The surface that this binder covered on its target, a DUF2147 domain-containing protein from Gilvibacter, consisted of a largely hydrophobic loop and neighbouring strands bearing basic and aromatic side chains.

The target sequence was: MKRRSLLFTVLFLLTHVVLTAQNSGKGPDAVLGRYWTPTKNAKIEIYKEGAKYYGKTVWTERSGVDTLNPDPKKRNQSLLGLVFLTDFTYDDGKYVDGQIYDPQNGNIYSCKMWLEPDGDLKARGYIGISLFGRTEVFEKIEE

The starting design, a helical minibinder of 78 residues, was: MIKELLKEFRDVAYAFNGNPEVAEEAIKILKEIAKIFGEEEGEELYNKMIKILDEGPYEDLTVDSAVKKLEKLIEEYQ

This is the structural model for those sequences.
Amino acid sequence: MKRRSLLFTVLFLLTHVVLTAQNSGKGPDAVLGRYWTPTKNAKIEIYKEGAKYYGKTVWTERSGVDTLNPDPKKRNQSLLGLVFLTDFTYDDGKYVDGQIYDPQNGNIYSCKMWLEPDGDLKARGYIGISLFGRTEVFEKIEE
Amino acid sequence: MIKELLKEFRDVAYAFNGNPEVAEEAIKILKEIAKIFGEEEGEELYNKMIKILDEGPYEDLTVDSAVKKLEKLIEEYQ
């Protein structure tokens, strides 16, 4: 009979504790980790190097090489391990000033990224200004 | 006329499908609007218009909402 009352009391205490610790673990490094690509045919890992954030392919459903790369010396390099998200800087809840490389056409686009409340990563690749772009969703992989 | 240029901007922006030439054409129209207000105020207006169109990947930035924001901004210069 008292378990609902005790659960309510514990929930109240937990909400109080959450308020006092609400900023823990929510910094710019919340983006670090692994994500599914939008089509689920690859996994990516977001990592930090110095003050900037990067993304690389860490698993692919099918093996392949970067045949359309503008640098001929890179055209036989595996798509596995490809660093395709580069040079993102954290600014006020977003990851800005970065680039996304698309191996399907060999092009580099400007890119901004941000986390959704559920932990998913949205990336908007664009030309010139962000209005002229497309947003893709990288689903968070929980480990 | 500003309203006609904004309508043209909206139509060009809606035609954007990844083609950089479409983005360049849309930017040209914003420069035409800015020129109406002269060199100093036009440059300031242009920079503010670009900021509106570049800031919003996590906002609900659509072509229609962008045009509405541009209209309100331009009214401040008229």

All structures and outcomes here came from computed predictions of the interface, with no affinity ever measured. Each candidate was made from the parent, the best design up to that point, and compared with it. Residues numbered up to 78 below belong to the binder, and all higher numbers to the target.

The first candidate had valine in place of Ala23 and phenylalanine in place of Ile27, both in helix 2. Ala23 had rested on the target's Phe132, while Ile27 only grazed Ile129. Predicted affinity increased, and both mutations were kept. Val23 reached Ile127 as well as Phe132, and Phe27 lay against Gly128 and Ile129. The larger side chains probably covered the hydrophobic loop more fully, though neither could be credited alone.

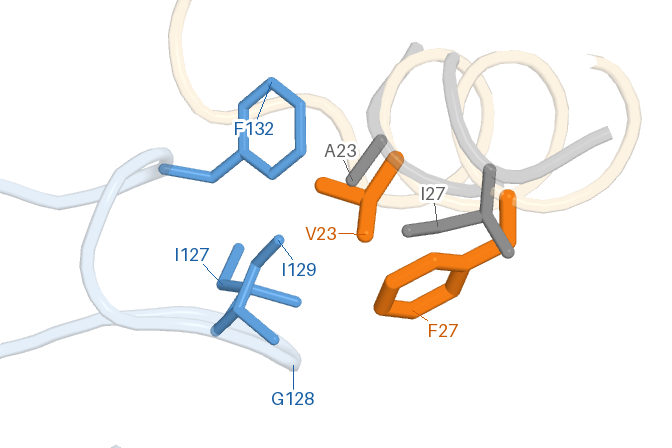
Valine in place of Ala23 and phenylalanine in place of Ile27, with old side chains gray, new ones orange, and the target's Ile127, Gly128, Ile129 and Phe132 blue. Throughout, dashed lines are the polar contacts of just the one model drawn; the discussion ignores those that don't recur across predictions.

Two loop positions in the binder changed next, with tyrosine in place of Phe16, which touched Ile127 and Phe132, and phenylalanine in place of Leu61, which touched Leu131. This candidate scored below the parent. Phe61 still met Leu131, but Tyr16 lost Ile127, and Ala13 came away from Phe132. The added hydroxyl may have suited this nonpolar patch poorly.

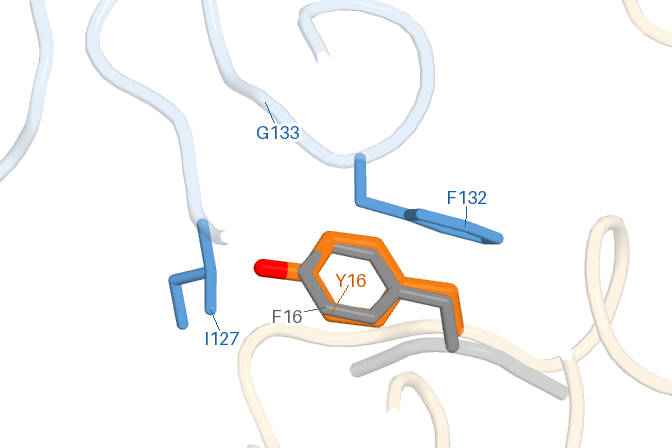
Tyrosine in place of Phe16, with the target's Ile127, Phe132 and Gly133.

In helix 3, tyrosine went in place of Asp54 and aspartate in place of Glu59. Asp54 had formed a salt bridge with Lys112, hydrogen-bonded to Ser130 and leaned on Ile129; Glu59 had paired with Lys122, near the like-charged Glu116. The candidate came out far behind in the prediction. It could not be placed reliably on the target, so the loss of the Lys112 salt bridge was only a plausible cause.

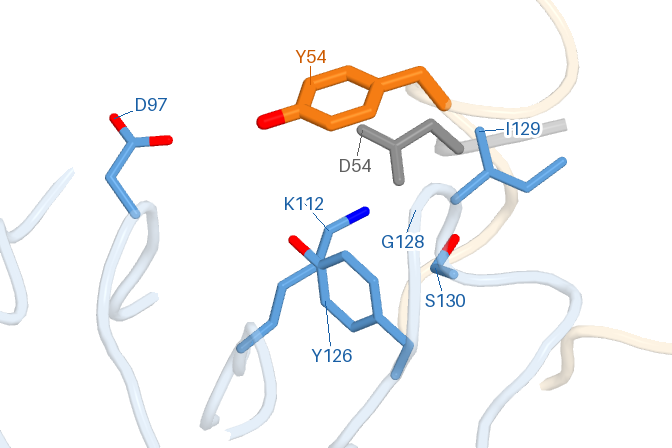
Tyrosine in place of Asp54, with the target's Lys112, Ile129 and Ser130.

Another candidate carried alanine in place of both Phe16, the partner of Ile127 and Phe132, and Leu61, the partner of Leu131. It was a poorer predicted binder. Ala16 just brushed Phe132 and Ala61 made no lasting contact. Phe27 gained a contact with Phe132, apparently too little to replace the lost hydrophobic surface.

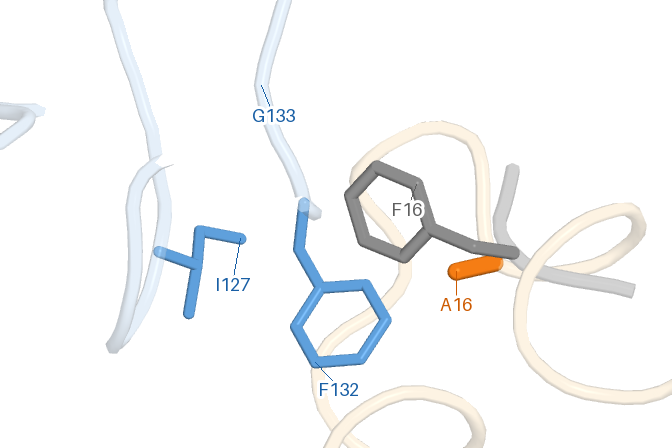
Alanine in place of Phe16, with the target's Ile127 and Phe132.

Glutamine in place of Gly56 in helix 3 came with leucine in place of Ala66 in helix 4. The glycine had skimmed Ser130, and the alanine had sat against Leu131. Predicted affinity decreased. Gln56 gained nothing, Leu66 hardly met Leu131, and Ala13 and Leu61 lost their contacts with the target loop. The extra bulk may have shifted the binder's seating.

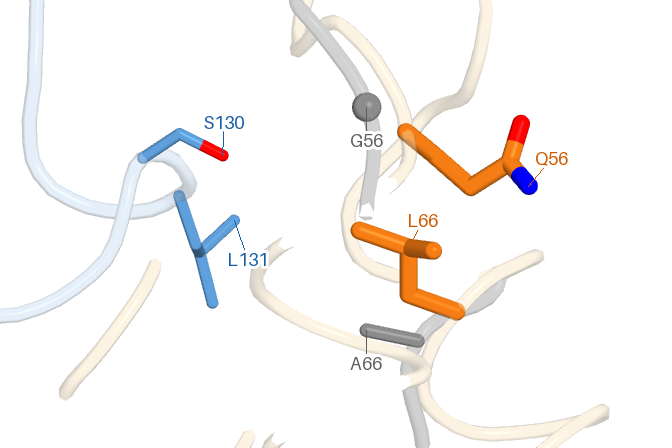
Glutamine in place of Gly56 and leucine in place of Ala66, with the target's Ser130 and Leu131.

Next came glycine in place of Asp60, a loop residue with no stable target contact, and isoleucine in place of Val63, which grazed Leu131 from helix 4. The pair came out ahead in the prediction and was carried forward. Neither position gained contacts, but Pro57 now pressed on Ser130 and Leu131, and Tyr58 hydrogen-bonded to Ser130. Leu61 left Leu131, and the backbone of Asp54 lost its hydrogen bond to Lys112. Perhaps a more flexible loop or a repacked helix 4 let the end of helix 3 settle closer.

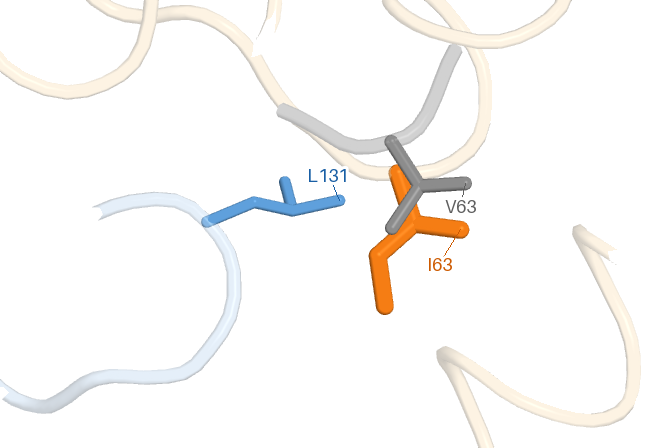
Isoleucine in place of Val63, with the target's Leu131.

Tryptophan in place of Asp54 was a lone mutation, at the residue that engaged Lys112, Ile129 and Ser130. It was expected to hurt badly. Trp54 lay against Tyr126 and Ile129 and kept a backbone hydrogen bond to Ser130, but the salt bridge and side-chain hydrogen bonds were gone. Added packing seemed a poor substitute for those polar interactions.

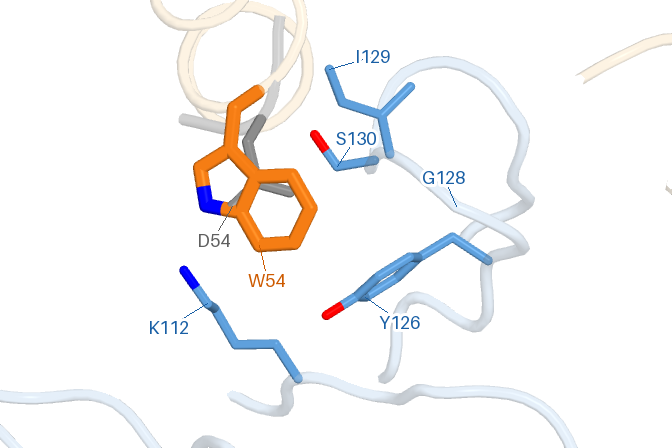
Tryptophan in place of Asp54, with the target's Lys112, Tyr126, Ile129 and Ser130.

Methionine in place of Phe16 was combined with histidine in place of Pro57. Phe16 had covered Ile127 and Phe132, and Pro57, in helix 3, had touched Arg124, Ser130 and Leu131. This candidate scored far below the parent. His57 reached Lys112 and Trp114 and hydrogen-bonded to Ser130, but Tyr58 lost Lys112 and Arg124, and Met16 lost Ile127. The histidine may have made its contacts at its neighbour's expense.

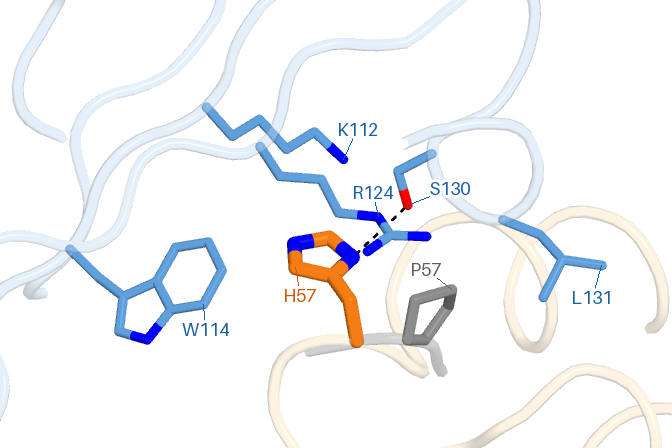
Histidine in place of Pro57, with the target's Lys112, Trp114, Arg124 and Ser130.

The following candidate had valine in place of Phe16 and phenylalanine in place of Ala26 in helix 2. Both old residues had touched Phe132, and Phe16 also Ile127. Predicted affinity decreased sharply. Phe26 reached Ile129 and Phe132, yet Val16 missed Ile127, Val23 lost Ile127 and Phe132, and Phe9 lost Leu131. A ring at position 26 possibly held its neighbours off the loop.

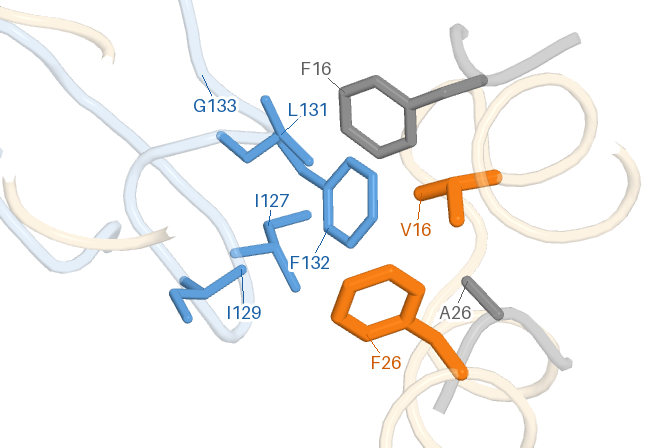
Valine in place of Phe16 and phenylalanine in place of Ala26, with the target's Ile127, Ile129 and Phe132.

Alanine then went in place of Val23, which touched Ile127 and Phe132, and asparagine in place of Asp54, the partner of Lys112 and Ser130. The result was a much poorer predicted binder, with no dependable bound arrangement. Since the starting design had tolerated Ala23, the missing charge at position 54 was the likelier cause, although it was not isolated.

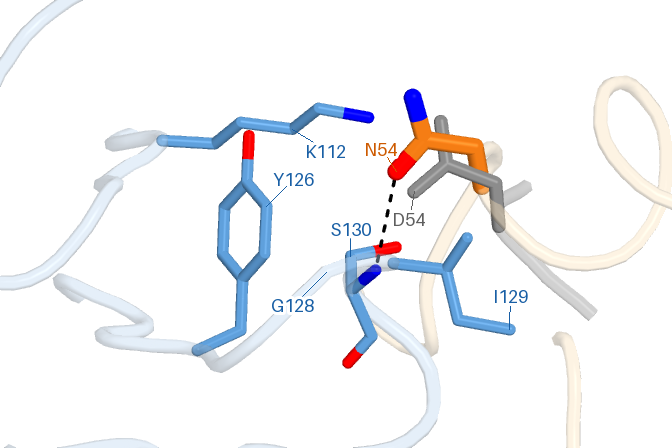
Asparagine in place of Asp54, with the target's Lys112 and Ser130.

Glycine in place of Tyr58 changed a helix 3 residue that lay across Lys94, Lys112, Trp114 and Arg124 and hydrogen-bonded to Ser130. The candidate fell far behind in the prediction. Gly58 scarcely reached Trp114, and Asp54 and Pro57 lost contacts with Ser130. The ring probably both covered the strands and steadied its neighbours.

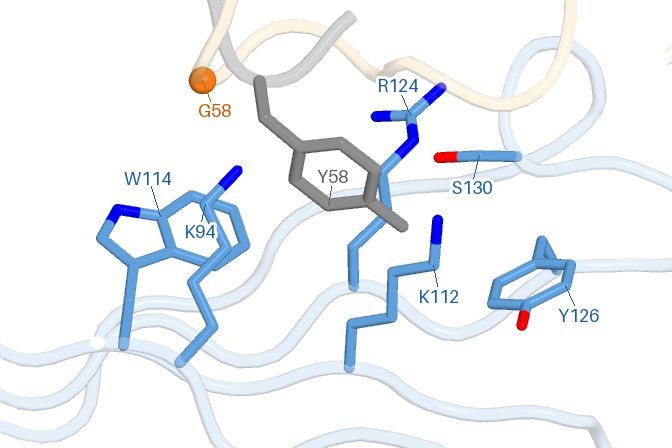
Glycine in place of Tyr58, with the target's Lys94, Lys112, Trp114 and Arg124.

Threonine in place of Asp54 and histidine in place of Tyr58 altered the salt-bridge partner of Lys112 and the ring on Lys94 and Trp114. Together they were expected to hurt greatly. No trustworthy complex emerged, so contacts could not explain the result, though threonine lacked the charge to pair with lysine.

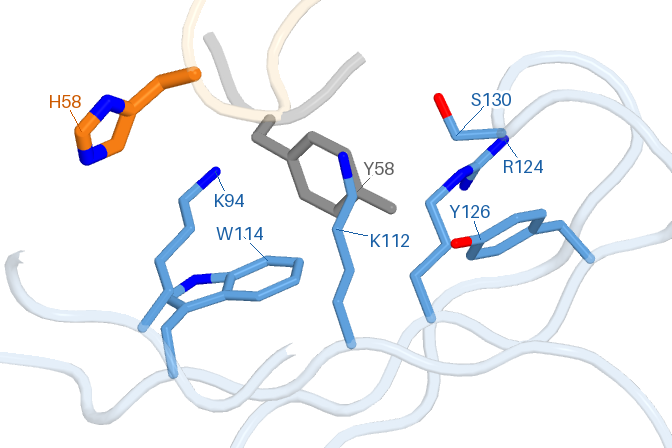
Histidine in place of Tyr58, with the target's Lys94, Lys112 and Trp114.

Tryptophan in place of Phe27, which rested on Ile129, accompanied glutamate in place of Tyr58, which spanned Trp114 and the nearby basic residues. Predicted affinity decreased steeply. Trp27 traded Ile129 for Gly128, Glu58 formed salt bridges with Lys94 and Lys112, and Asp54 lost hydrogen bonds to Ser130. Complementary charge apparently could not offset the combined losses.

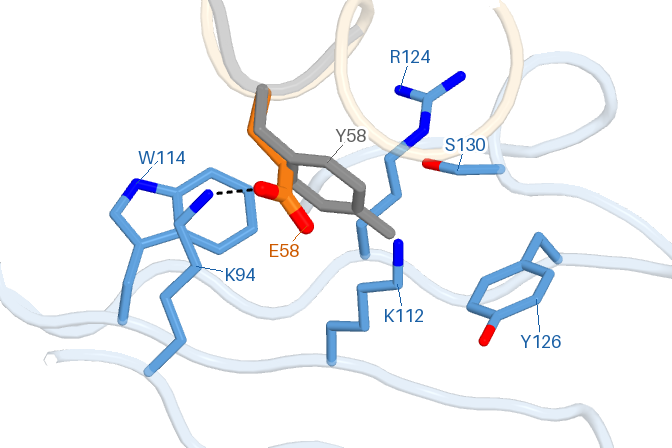
Glutamate in place of Tyr58, with the target's Lys94, Lys112 and Trp114.

Alanine in place of Val23 was also paired with isoleucine in place of Pro57. The valine had touched Ile127 and Phe132, and the proline Arg124, Ser130 and Leu131. This candidate scored below the parent. Ala23 lost Ile127, Ile57 exchanged Leu131 for Trp114, and Tyr58 lost Lys112 and Arg124, as it had beside histidine. Either thinner loop coverage or crowding of Tyr58 could have been responsible.

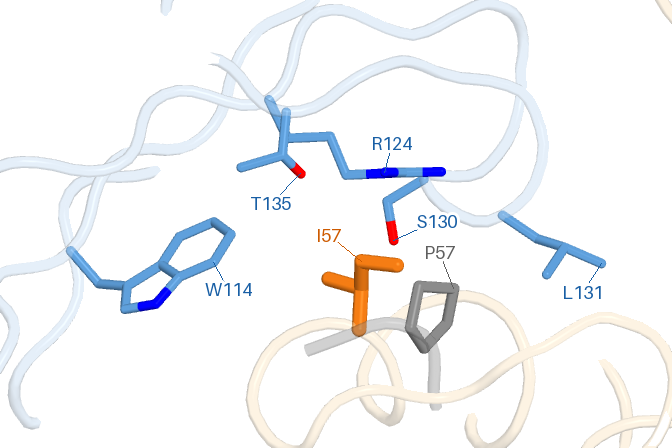
Isoleucine in place of Pro57, with the target's Trp114, Arg124, Ser130 and Leu131.

Aspartate in place of Ser65 changed a helix 4 position that made no persistent contact with the target. The mutation was expected to help and joined the parent. Asp65 also stayed clear of the target, while Ile50 gained Ile129 and Pro57 lost Leu131. These shifts did not clearly explain the gain.

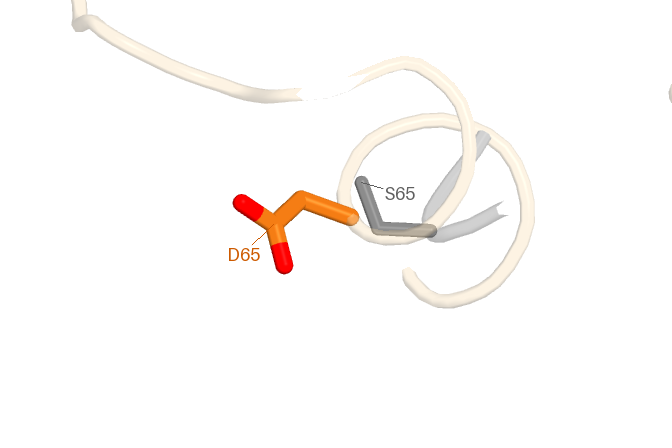
Aspartate in place of Ser65, with no target residue near enough to be drawn.

Beside it, valine went in place of Ala66, which by then had no regular target contact. Predicted affinity was essentially unchanged, and the parent was retained. Val66 and Pro57 both met Leu131, but Asp54 lost hydrogen bonds to Ser130, so gains and losses may have cancelled.

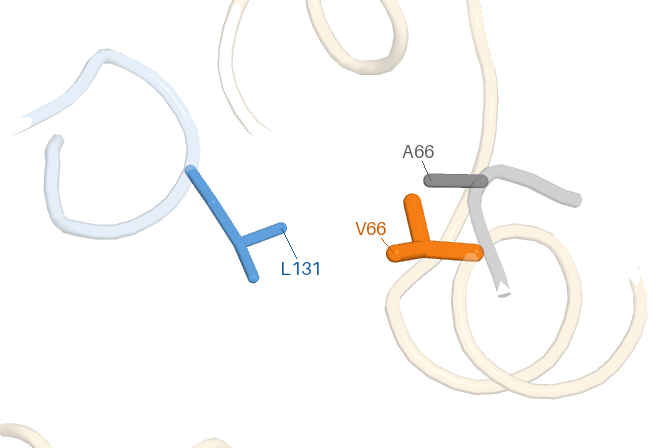
Valine in place of Ala66, with the target's Leu131.

In helix 3, tyrosine in place of Glu55 came with lysine in place of Tyr58. Glu55 had brushed Lys94, and Tyr58 had rested on Lys94 and Trp114. The candidate was a far poorer predicted binder. Tyr55 merely skimmed Ser130, Lys58 kept the old partners, and Ile50 lost Ile129. A positive charge was probably unwelcome among the target's basic residues.

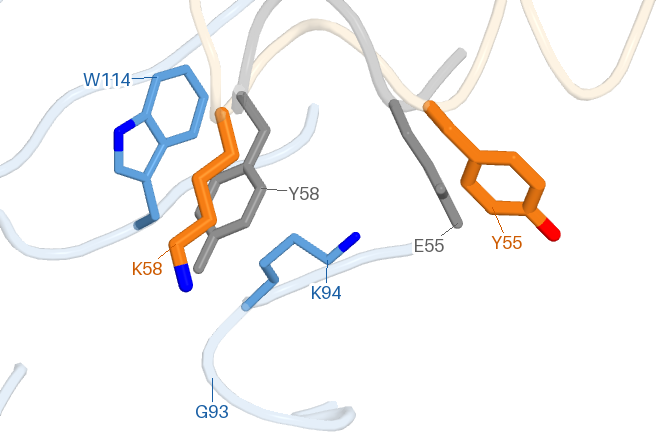
Lysine in place of Tyr58 and tyrosine in place of Glu55, with the target's Gly93, Lys94 and Trp114.

Arginine in place of Asp54 reversed the charge of the residue that contacted Lys112, Ile129 and Ser130. It scored far below the parent. Arg54 retained Ile129 and a backbone hydrogen bond to Ser130, but the salt bridge vanished and Tyr58 lost Lys94. As with tryptophan, the missing carboxylate was the likely cause, perhaps compounded by repulsion from Lys112.

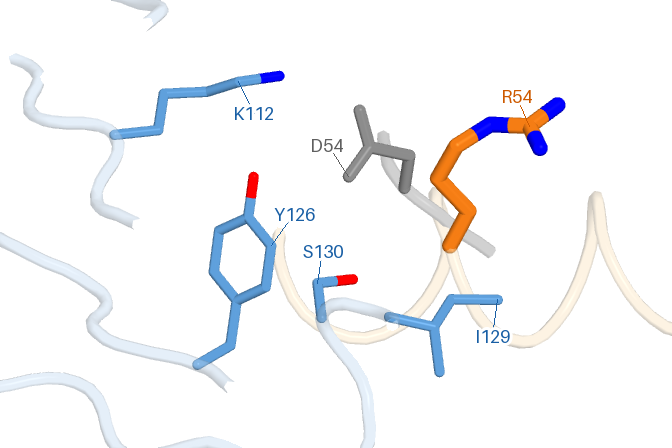
Arginine in place of Asp54, with the target's Lys112, Tyr126, Ile129 and Ser130.

The best design overall carried Val23, Phe27, Gly60, Ile63 and Asp65. It came out far ahead of the start in the prediction, with a confidently modelled interface.

Its sequence was: MIKELLKEFRDVAYAFNGNPEVVEEAFKILKEIAKIFGEEEGEELYNKMIKILDEGPYEGLTIDDAVKKLEKLIEEYQ

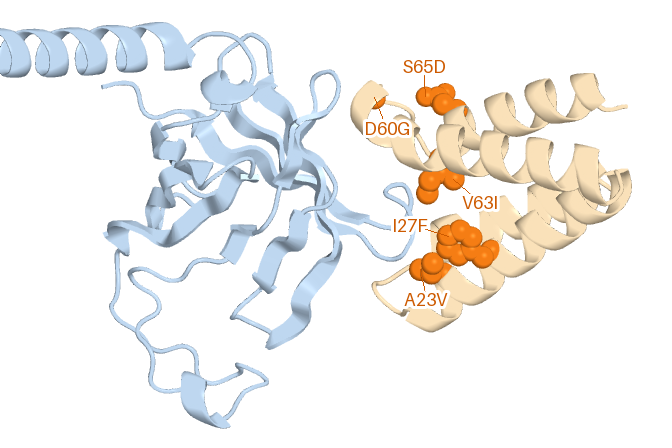
The final complex, with the target pale blue, the binder pale orange and side chains that differ from the start as orange spheres.

The predictions favored hydrophobic cover for the target loop from Ile127 to Phe132, supplied by the binder's Phe9, Phe16, Pro20, Val23, Ala26, Phe27, Ile50 and Leu53, whose backbone also hydrogen-bonded to that of Leu131. Phenylalanine appeared best suited to position 16, where every replacement lost Ile127, although none was tested alone. At the margins, Gly60 with Ile63, and Asp65 by itself, were expected to help without new contacts of their own.

Against the strands, the predictions favored aspartate at position 54 for Lys112 and Ser130, a compact proline at 57, and tyrosine at 58 over Lys94 and Trp114. They argued most strongly against replacing Asp54 or Tyr58, even where the substitute made new contacts. More tentatively, because those mutations came in pairs, they also disfavored large side chains at positions 26, 56, 57 and 66.